# Antibody variants against acyl carrier protein AcpXL

The target is acyl carrier protein AcpXL: MVNRDAVMEYILSCLRETLENGPEVKPDSDLVNDLGLESIRVLDLLMKLEDEFDISIPINILLDVRTPEQLLNALIPHLEKAHGTL

The starting antibody Fv, numbered sequentially along each chain, is: VH: EVQLVESGGGLVQPGGSLRLSCAASGFTFSDYDMNWVRQAPGKGLEWVGEISSKAYSYTTHYAESVKGRFTISRDDSKNSLYLQMNSLKTEDTAVYYCARLDIIMTEDIYTFFGFDPWGQGTTVTVSS VL: DIVMTQTPLSLSVTPGQPASISCKSSQSFSDKQSKLLLNWVLQKPGQSPQRLIYELSKRASGVPDRFSGSGSGTDFTLKISRVEAEDVGVYYCMQFLSGKTFGQGTKLEIK

A model of the two together, with the target as the first chain:
Amino acid sequence: MVNRDAVMEYILSCLRETLENGPEVKPDSDLVNDLGLESIRVLDLLMKLEDEFDISIPINILLDVRTPEQLLNALIPHLEKAHGTL
Amino acid sequence: EVQLVESGGGLVQPGGSLRLSCAASGFTFSDYDMNWVRQAPGKGLEWVGEISSKAYSYTTHYAESVKGRFTISRDDSKNSLYLQMNSLKTEDTAVYYCARLDIIMTEDIYTFFGFDPWGQGTTVTVSS
Amino acid sequence: DIVMTQTPLSLSVTPGQPASISCKSSQSFSDKQSKLLLNWVLQKPGQSPQRLIYELSKRASGVPDRFSGSGSGTDFTLKISRVEAEDVGVYYCMQFLSGKTFGQGTKLEIK
């Protein structure tokens, strides 16, 4: 069963792998200003999430997302559609 | 017309410094990630580094071969991209191209067009 | 860094005949990654590089339909169904999955 903590830990683990010896990754870290991610890396993160959780994510959620916590919150409707209440 | 024009190439001795410029026109420069790619004589293309758009806070990344020696910057008010090259080595001899990373995002569609356009290139020769 | 290995490195083709260029990646792409992050670039003699194929298989503006790109996982292919004289140049595959790297290039010449 998919739950919020499992999804958050997956997001954080993907970011840590991408950043190899980079800054500490926290749920409130700014993806751009704190973590230095470029647009291609954010797109790759979304593709990994789609595959891991078997969901479809509209790219425009990124317009309002700056942190892993905000990303999780934006994903919740899509996760619940696919997997039921988290 | 979308254009990129490099300048500033020349002959420099090993250990020297050189600054390249890339003048952009025909598009909103601040919206795009910009890249440097080089080509040694008779060799293939090698990515050098990048600087992200304003929306991505001008974050830079570099190929390992140039990290610590080259610095990429931009001035959006002048539609200009720069490459500061320090501690130059003979293996840095190449034609240097600037390239725009052409990505367009619509409401629910993302199109990754890759590098377009490329500039005409400027030649850097590092030799005694 | 991901290594992109092209074969052949040089290709001499009679006009009107097909050509095929292989590009192999040191790391596997998912299907979604392939369809987004794999490009082909052409450098004609004496010119700057130019975009040829983007998003694995989509032709850039002005590229004739005799060019096609395909592939998945680690194996990618550019095909030219009928080579013409204006096709001469060096063809590079390029990846955006991890860093940005090009294949070594394949020089296409007319016999």

However plausible they seem, all structures and binding effects here are computed predictions, not measurements.

## Trial 1

What happens on changing light-chain lysine 32 to valine? In CDR-L1, this lysine rests against target Met47 and Asp51 and forms salt bridges with Glu50 and Asp51.

The edit is predicted to be very harmful, so the starting design remains the incumbent, the best so far. The variant cannot be placed reliably on the target. A short, neutral valine probably leaves the two carboxylates without a partner.

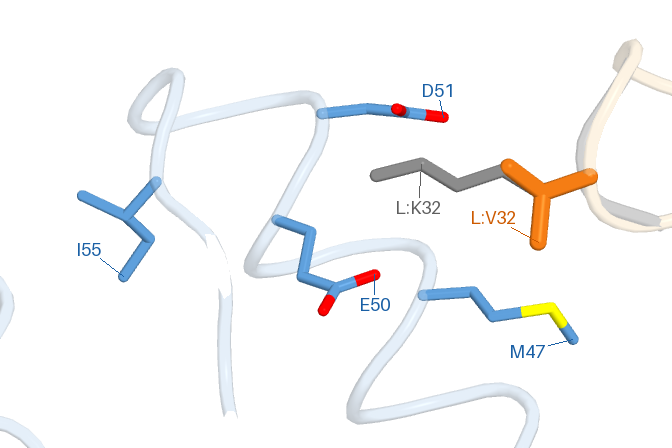
Light lysine 32 to valine, overlaid on the earlier pose, with the old side chain gray, the new one orange and target Met47, Glu50, Asp51 and Ile55 blue. Each close-up shows one of several predicted models, with close polar atoms joined by dashes; the text counts only contacts that most of the models share.

## Trial 2

Light Phe96, in CDR-L3, lies against target Ile40 and makes a backbone hydrogen bond to Arg41. How does changing phenylalanine 96 to proline fare?

It is predicted to be strongly harmful, and no dependable binding geometry emerges. Proline removes the aromatic surface and restricts the backbone, so it could disturb both contacts at once.

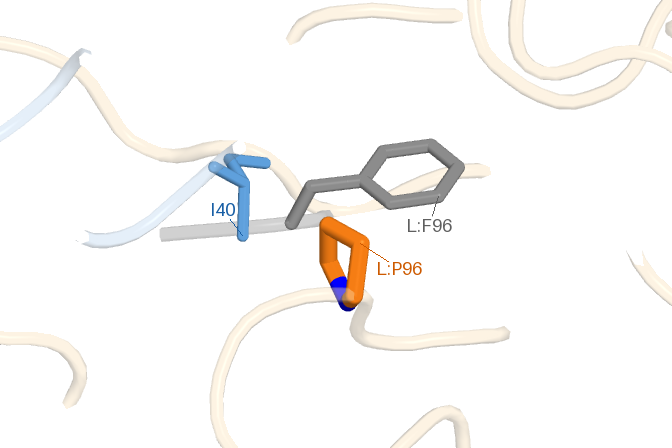
Light phenylalanine 96 to proline, beside target Ile40.

## Trial 3

What follows from changing heavy serine 57 to glycine, given that this CDR-H2 serine hydrogen-bonds to target Asn33?

A harmful effect is predicted, and the variant's position on the target is uncertain. Glycine has no hydroxyl to offer and makes a loop more flexible, either of which might account for the loss.

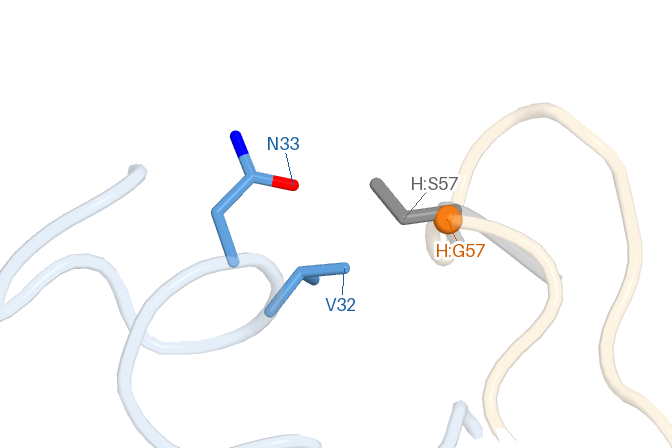
Heavy serine 57 to glycine, overlaid on the earlier pose near target Val32 and Asn33.

## Trial 4

Light Lys32 pairs with target Glu50 and Asp51 and touches Met47. What does changing lysine 32 to asparagine do?

This is predicted to be harmful, though less so than valine. There is again no trustworthy pose. A polar amide may suit the acidic patch better than valine does, while still lacking lysine's reach and positive charge.

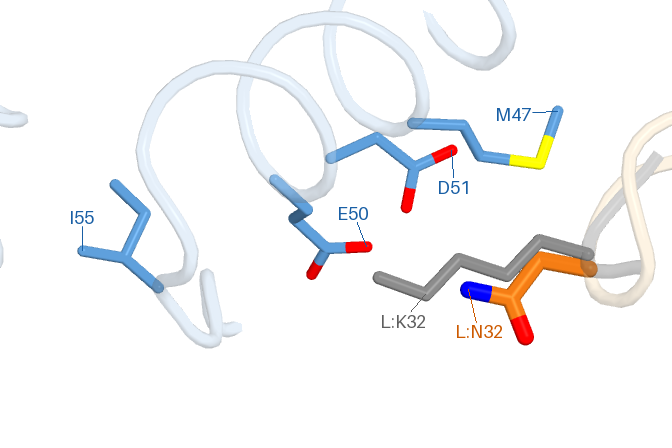
Light lysine 32 to asparagine, overlaid on the earlier pose near target Met47, Glu50, Asp51 and Ile55.

## Trial 5

Heavy Ile103, in CDR-H3, only grazes target Ser39. What comes of changing isoleucine 103 to leucine?

The edit is predicted to be very helpful, and the variant becomes the incumbent. Leu103 settles against target Ser39 and Leu43. The two side chains are isomers, so shape is the likely reason: branching farther from the backbone may let leucine meet the target helix more snugly.

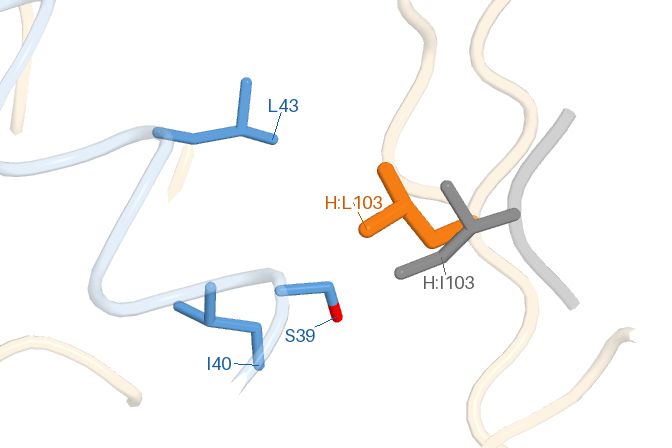
Heavy isoleucine 103 to leucine, with target Ser39, Ile40 and Leu43.

## Trial 6

What is the joint effect of changing heavy tyrosine 56 to tryptophan and light aspartate 31 to lysine? The CDR-H2 tyrosine covers target Val32, Glu38 and Ser39, while the CDR-L1 aspartate has no lasting target contact.

Together they are predicted to be helpful, and both join heavy Leu103 in the incumbent. Trp56 keeps the tyrosine's contacts and adds target Val42, while Lys31 finds no steady partner. Light Leu36 gains contact with target Leu43, and light Lys100 loses its salt bridge to Glu38. The larger ring may cover more nonpolar surface, and the charge reversal may suit an acidic target, but their contributions cannot be separated.

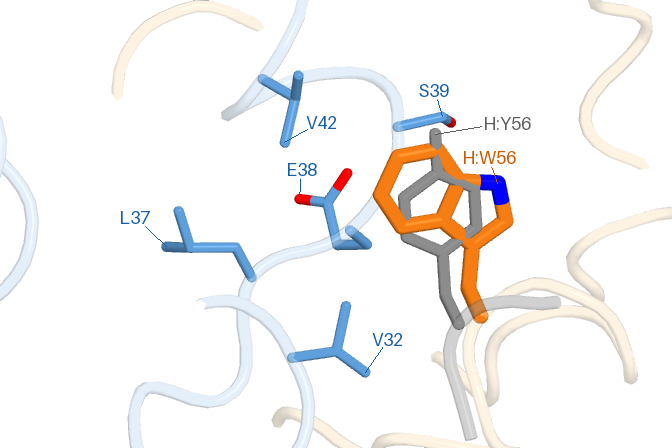
Heavy tyrosine 56 to tryptophan, with target Val32, Leu37, Glu38, Ser39 and Val42.

## Trial 7

Heavy Trp56 now spans target Val32, Glu38, Ser39 and Val42. How does the design respond to changing tryptophan 56 to valine?

The change is predicted to be severely harmful. Val56 reaches only target Val32, and heavy Thr59 loses touch with Gly36. Gains elsewhere, including the restored salt bridge from light Lys100 to target Glu38, do not compensate. This patch seems to need a broad side chain.

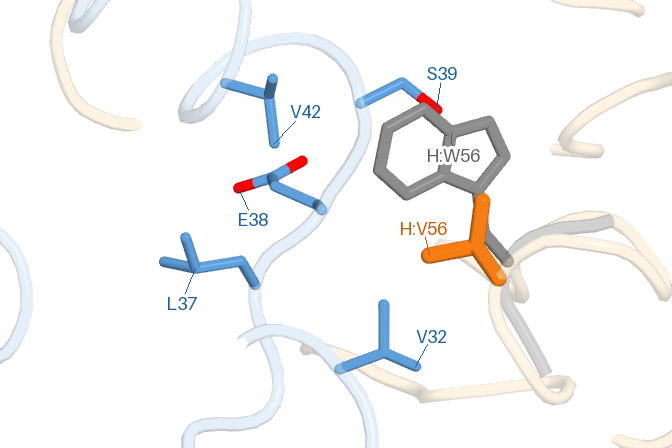
Heavy tryptophan 56 to valine, with target Val32, Leu37, Glu38, Ser39 and Val42.

## Trial 8

What results from changing heavy leucine 101 to valine along with light leucine 37 to histidine? The first, in CDR-H3, presses against target Ile40, and the second, in CDR-L1, just brushes it.

The pair is predicted to be very harmful and yields no reliable pose. Shortening one leucine and making the other polar could spoil the nonpolar surroundings of Ile40, though either edit might dominate.

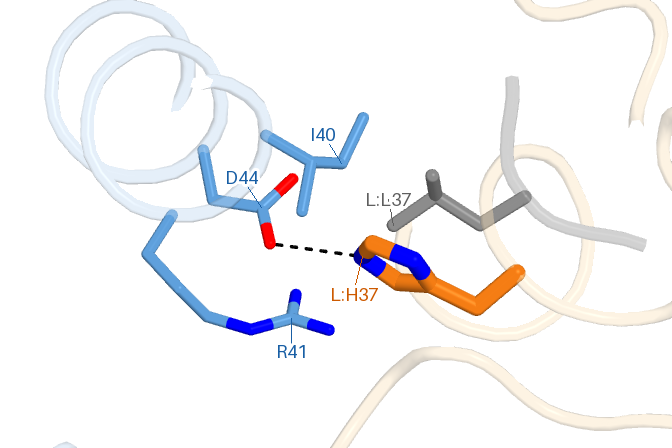
Light leucine 37 to histidine, with target Ile40, Arg41 and Asp44.

## Trial 9

Light Gln33, in CDR-L1, hydrogen-bonds to target Asp44. What is the effect of changing glutamine 33 to aspartate?

It is predicted to be highly harmful. The hydrogen bond gives way to a negative charge close to Asp44, and neighbouring light Lys32 loses its salt bridge to target Glu50. Repulsion where there was a hydrogen-bond donor probably outweighs the contacts gained elsewhere.

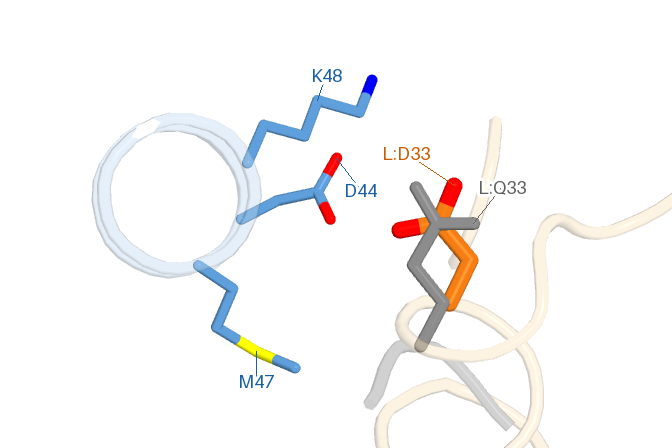
Light glutamine 33 to aspartate, with target Asp44, Met47 and Lys48.

## Trial 10

How do heavy threonine 59 to isoleucine and light leucine 97 to methionine fare together? The CDR-H2 threonine sits against target Gly36, and the CDR-L3 leucine makes a backbone hydrogen bond to Arg41.

The combination is predicted to be harmful. Ile59 still meets Gly36, but Met97 loses the hydrogen bond and only skims Arg41. That loss may reflect a small loop movement and could explain the result, although a cost from isoleucine cannot be excluded.

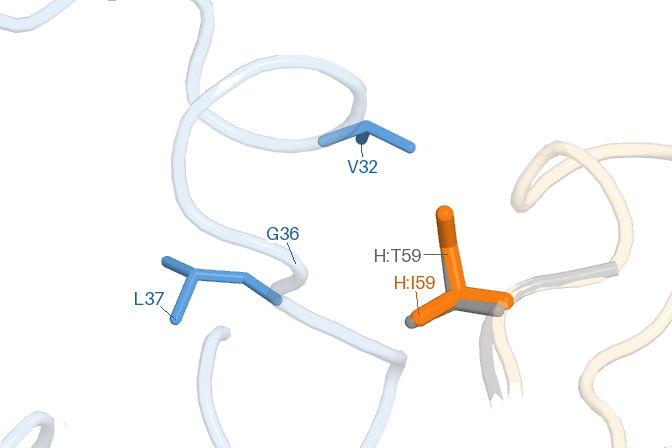
Heavy threonine 59 to isoleucine, with target Val32, Gly36 and Leu37.

## Trial 11

What if heavy tryptophan 56 to phenylalanine accompanies light glutamine 33 to aspartate? The tryptophan covers target Val32, Glu38, Ser39 and Val42, and the glutamine bonds to Asp44.

These edits are predicted to be very harmful. The binder shifts, placing Phe56 against target Ser39, Val42, Leu43, Ile59 and Leu62, while light Asp33 again sits near target Asp44. The aspartate is strongly unfavorable alone and could suffice as an explanation, so this says little about phenylalanine.

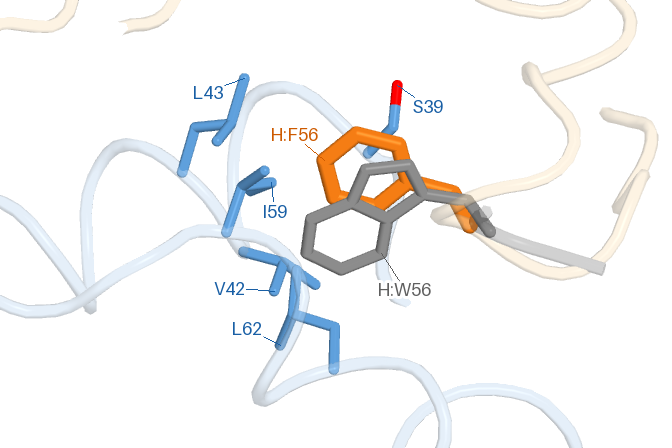
Heavy tryptophan 56 to phenylalanine, with the old binder overlaid on the new pose near target Ser39, Val42, Leu43, Ile59 and Leu62.

## Trial 12

Heavy Glu107, in CDR-H3, leans on target Asn60, and their backbones share a hydrogen bond. What does changing glutamate 107 to aspartate do?

The edit is predicted to be harmless but brings no clear gain, so the incumbent keeps glutamate. Asp107 retains the hydrogen bond and loses the packing, which suggests that the extra side-chain length contributes little.

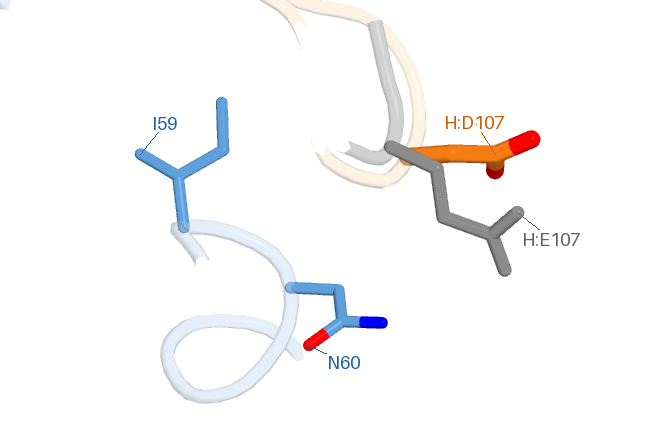
Heavy glutamate 107 to aspartate, with target Ile59 and Asn60.

## Trial 13

What comes of pairing heavy tryptophan 56 to phenylalanine with light lysine 32 to arginine? The tryptophan touches target Val32, Glu38, Ser39 and Val42, and the lysine engages Met47, Glu50 and Asp51.

A strongly harmful effect is predicted. Phe56 loses target Val32, while Arg32 keeps the lysine's packing and salt bridges. The smaller ring or the bulkier charged group may fit less well, but neither is tested alone, and the contacts do not readily explain so large a drop.

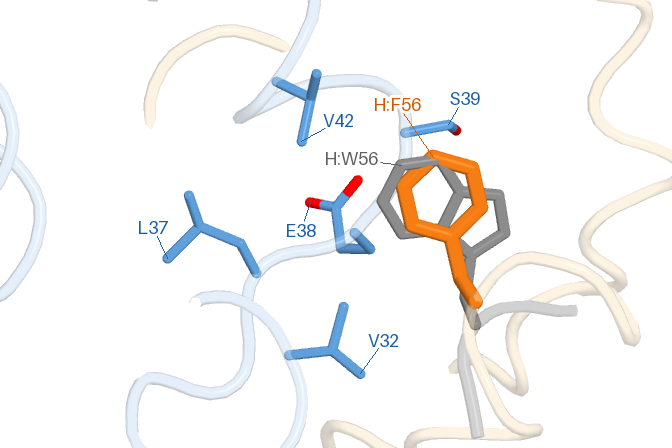
Heavy tryptophan 56 to phenylalanine, with target Val32, Leu37, Glu38, Ser39 and Val42.

## Trial 14

Heavy Tyr110, in CDR-H3, rests on target Leu43 and Ile59. How does changing tyrosine 110 to phenylalanine turn out?

Removing the hydroxyl is predicted to be harmful. Phe110 keeps both contacts, but heavy Leu103 loses its hold on target Leu43, even as contacts form elsewhere with Glu38. The hydroxyl may help organize the loop, though the ring's own contacts offer no explanation.

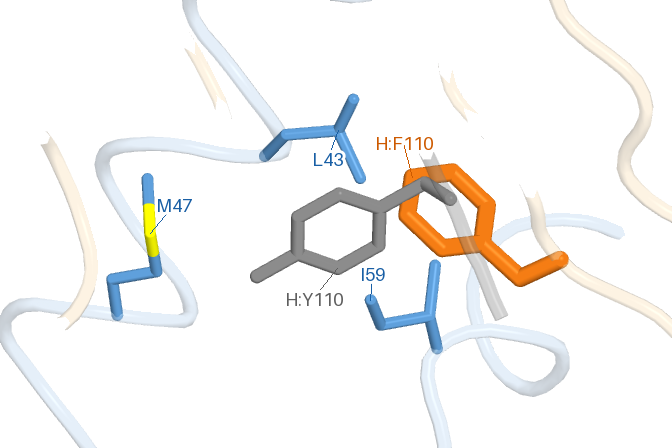
Heavy tyrosine 110 to phenylalanine, with target Leu43, Met47 and Ile59.

## Trial 15

Heavy Leu101 lies against target Ile40, which light Leu37 scarcely reaches. What follows from changing leucine 101 to glycine together with leucine 37 to histidine?

This pair is predicted to be very harmful, and the binder's placement is unresolved. Glycine probably leaves a gap beside Ile40. However, the histidine is also present in trial 8 and could be responsible in both cases.

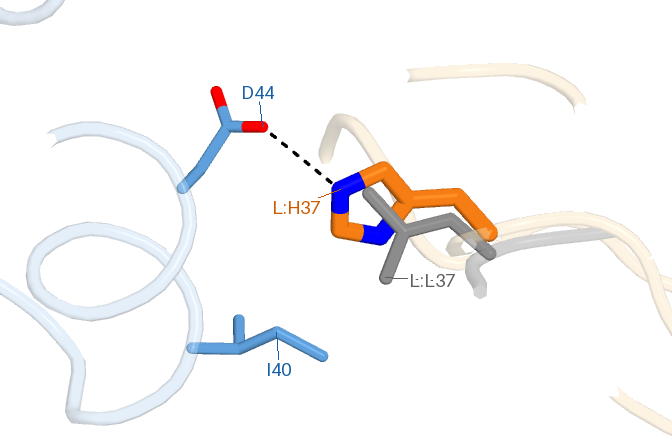
Light leucine 37 to histidine, with target Ile40 and Asp44.

## Trial 16

What happens on changing light glutamine 33 to histidine, at the position that hydrogen-bonds to target Asp44?

The edit is predicted to be severely harmful. His33 keeps the hydrogen bond and adds contact with target Met47, but light Lys32 no longer packs against Asp51, nor light Leu36 against Leu43. The rigid ring may unsettle its neighbours, so a hydrogen bond alone is apparently not enough here.

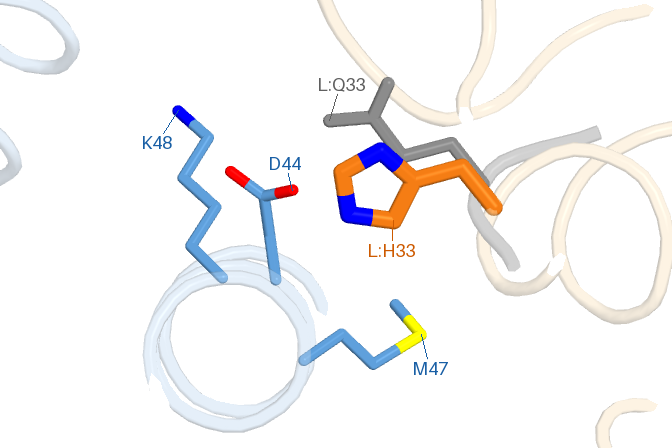
Light glutamine 33 to histidine, with target Asp44, Met47 and Lys48.

## Trial 17

Heavy Phe112, in CDR-H3, contacts target Ile40. What is the result of changing phenylalanine 112 to leucine?

It is predicted to be helpful, and Leu112 is carried into the incumbent. The leucine touches the same Ile40, so the contacts do not explain the gain. A smaller, more flexible side chain may fit more comfortably among the other residues around that isoleucine.

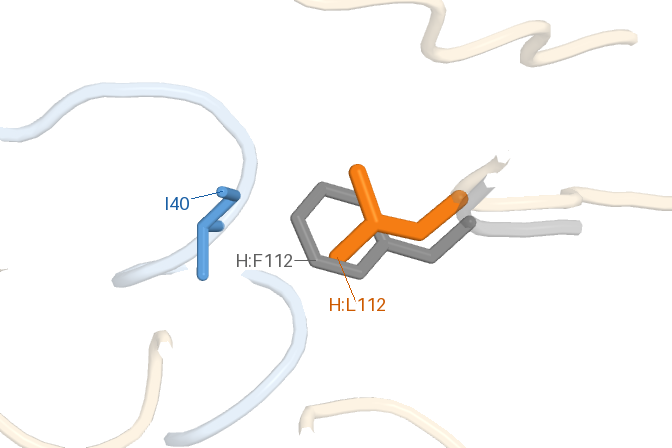
Heavy phenylalanine 112 to leucine, beside target Ile40.

## Trial 18

In this incumbent, light Lys32 still touches target Met47 and pairs with Glu50 and Asp51. How does changing lysine 32 to valine fare now?

As in trial 1, it is predicted to be very harmful, and the incumbent stands. This time a pose is available: light Val32 lies against target Met47, Lys48 and Asp51 without the salt bridges, and heavy Ser57 loses its bond to Asn33. Packing apparently cannot replace charge pairing at this site.

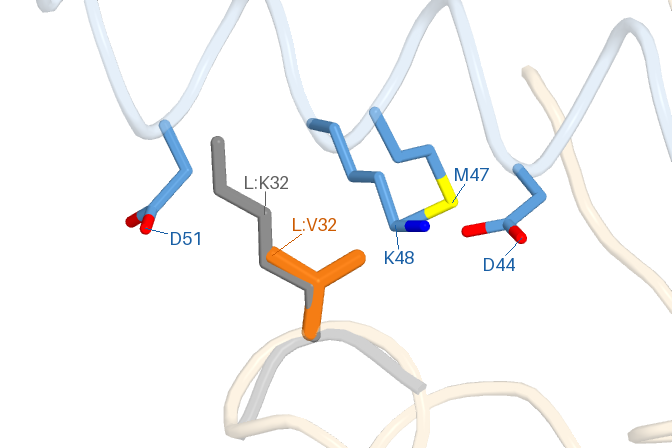
Light lysine 32 to valine, with the old binder overlaid on the new pose near target Asp44, Met47, Lys48 and Asp51.

## The best design and what the target wants

The best design overall is: VH: EVQLVESGGGLVQPGGSLRLSCAASGFTFSDYDMNWVRQAPGKGLEWVGEISSKAWSYTTHYAESVKGRFTISRDDSKNSLYLQMNSLKTEDTAVYYCARLDLIMTEDIYTLFGFDPWGQGTTVTVSS VL: DIVMTQTPLSLSVTPGQPASISCKSSQSFSKKQSKLLLNWVLQKPGQSPQRLIYELSKRASGVPDRFSGSGSGTDFTLKISRVEAEDVGVYYCMQFLSGKTFGQGTKLEIK

It carries heavy tyrosine 56 to tryptophan, isoleucine 103 to leucine and phenylalanine 112 to leucine, plus light aspartate 31 to lysine. It is predicted to bind far better than the start, with a confidently modelled interface.

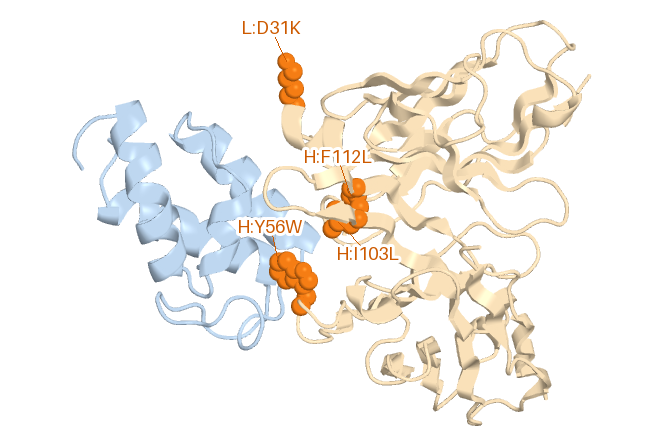
The whole final complex, with the target pale blue, the binder pale orange and side chains that differ from the start as orange spheres.

The predictions favor nonpolar cover for target Ile40, supplied by heavy Leu101, heavy Leu112 and light Phe96, and for target Leu43 and Ile59, supplied by heavy Met105 and Tyr110. They prefer leucine to isoleucine at heavy 103, although its packing does not persist in the final model, and a broad tryptophan at heavy 56, reaching from target Val32 to Val42.

Among polar contacts, they favor lysine at light 32 for target Glu50 and Asp51, glutamine at light 33 for Asp44, and serine at heavy 57 for Asn33. The best design also keeps backbone hydrogen bonds from light 96 and 97 to target Arg41, and from heavy 107, where either acidic residue serves, to Asn60.

The predictions argue against neutralizing light 32, placing an acid or histidine at light 33, or putting proline at light 96. They likewise disfavor valine at heavy 56, glycine at heavy 57 and phenylalanine at heavy 110. Shrinking heavy 101 and placing histidine at light 37 are disfavored together, but their separate effects are unknown.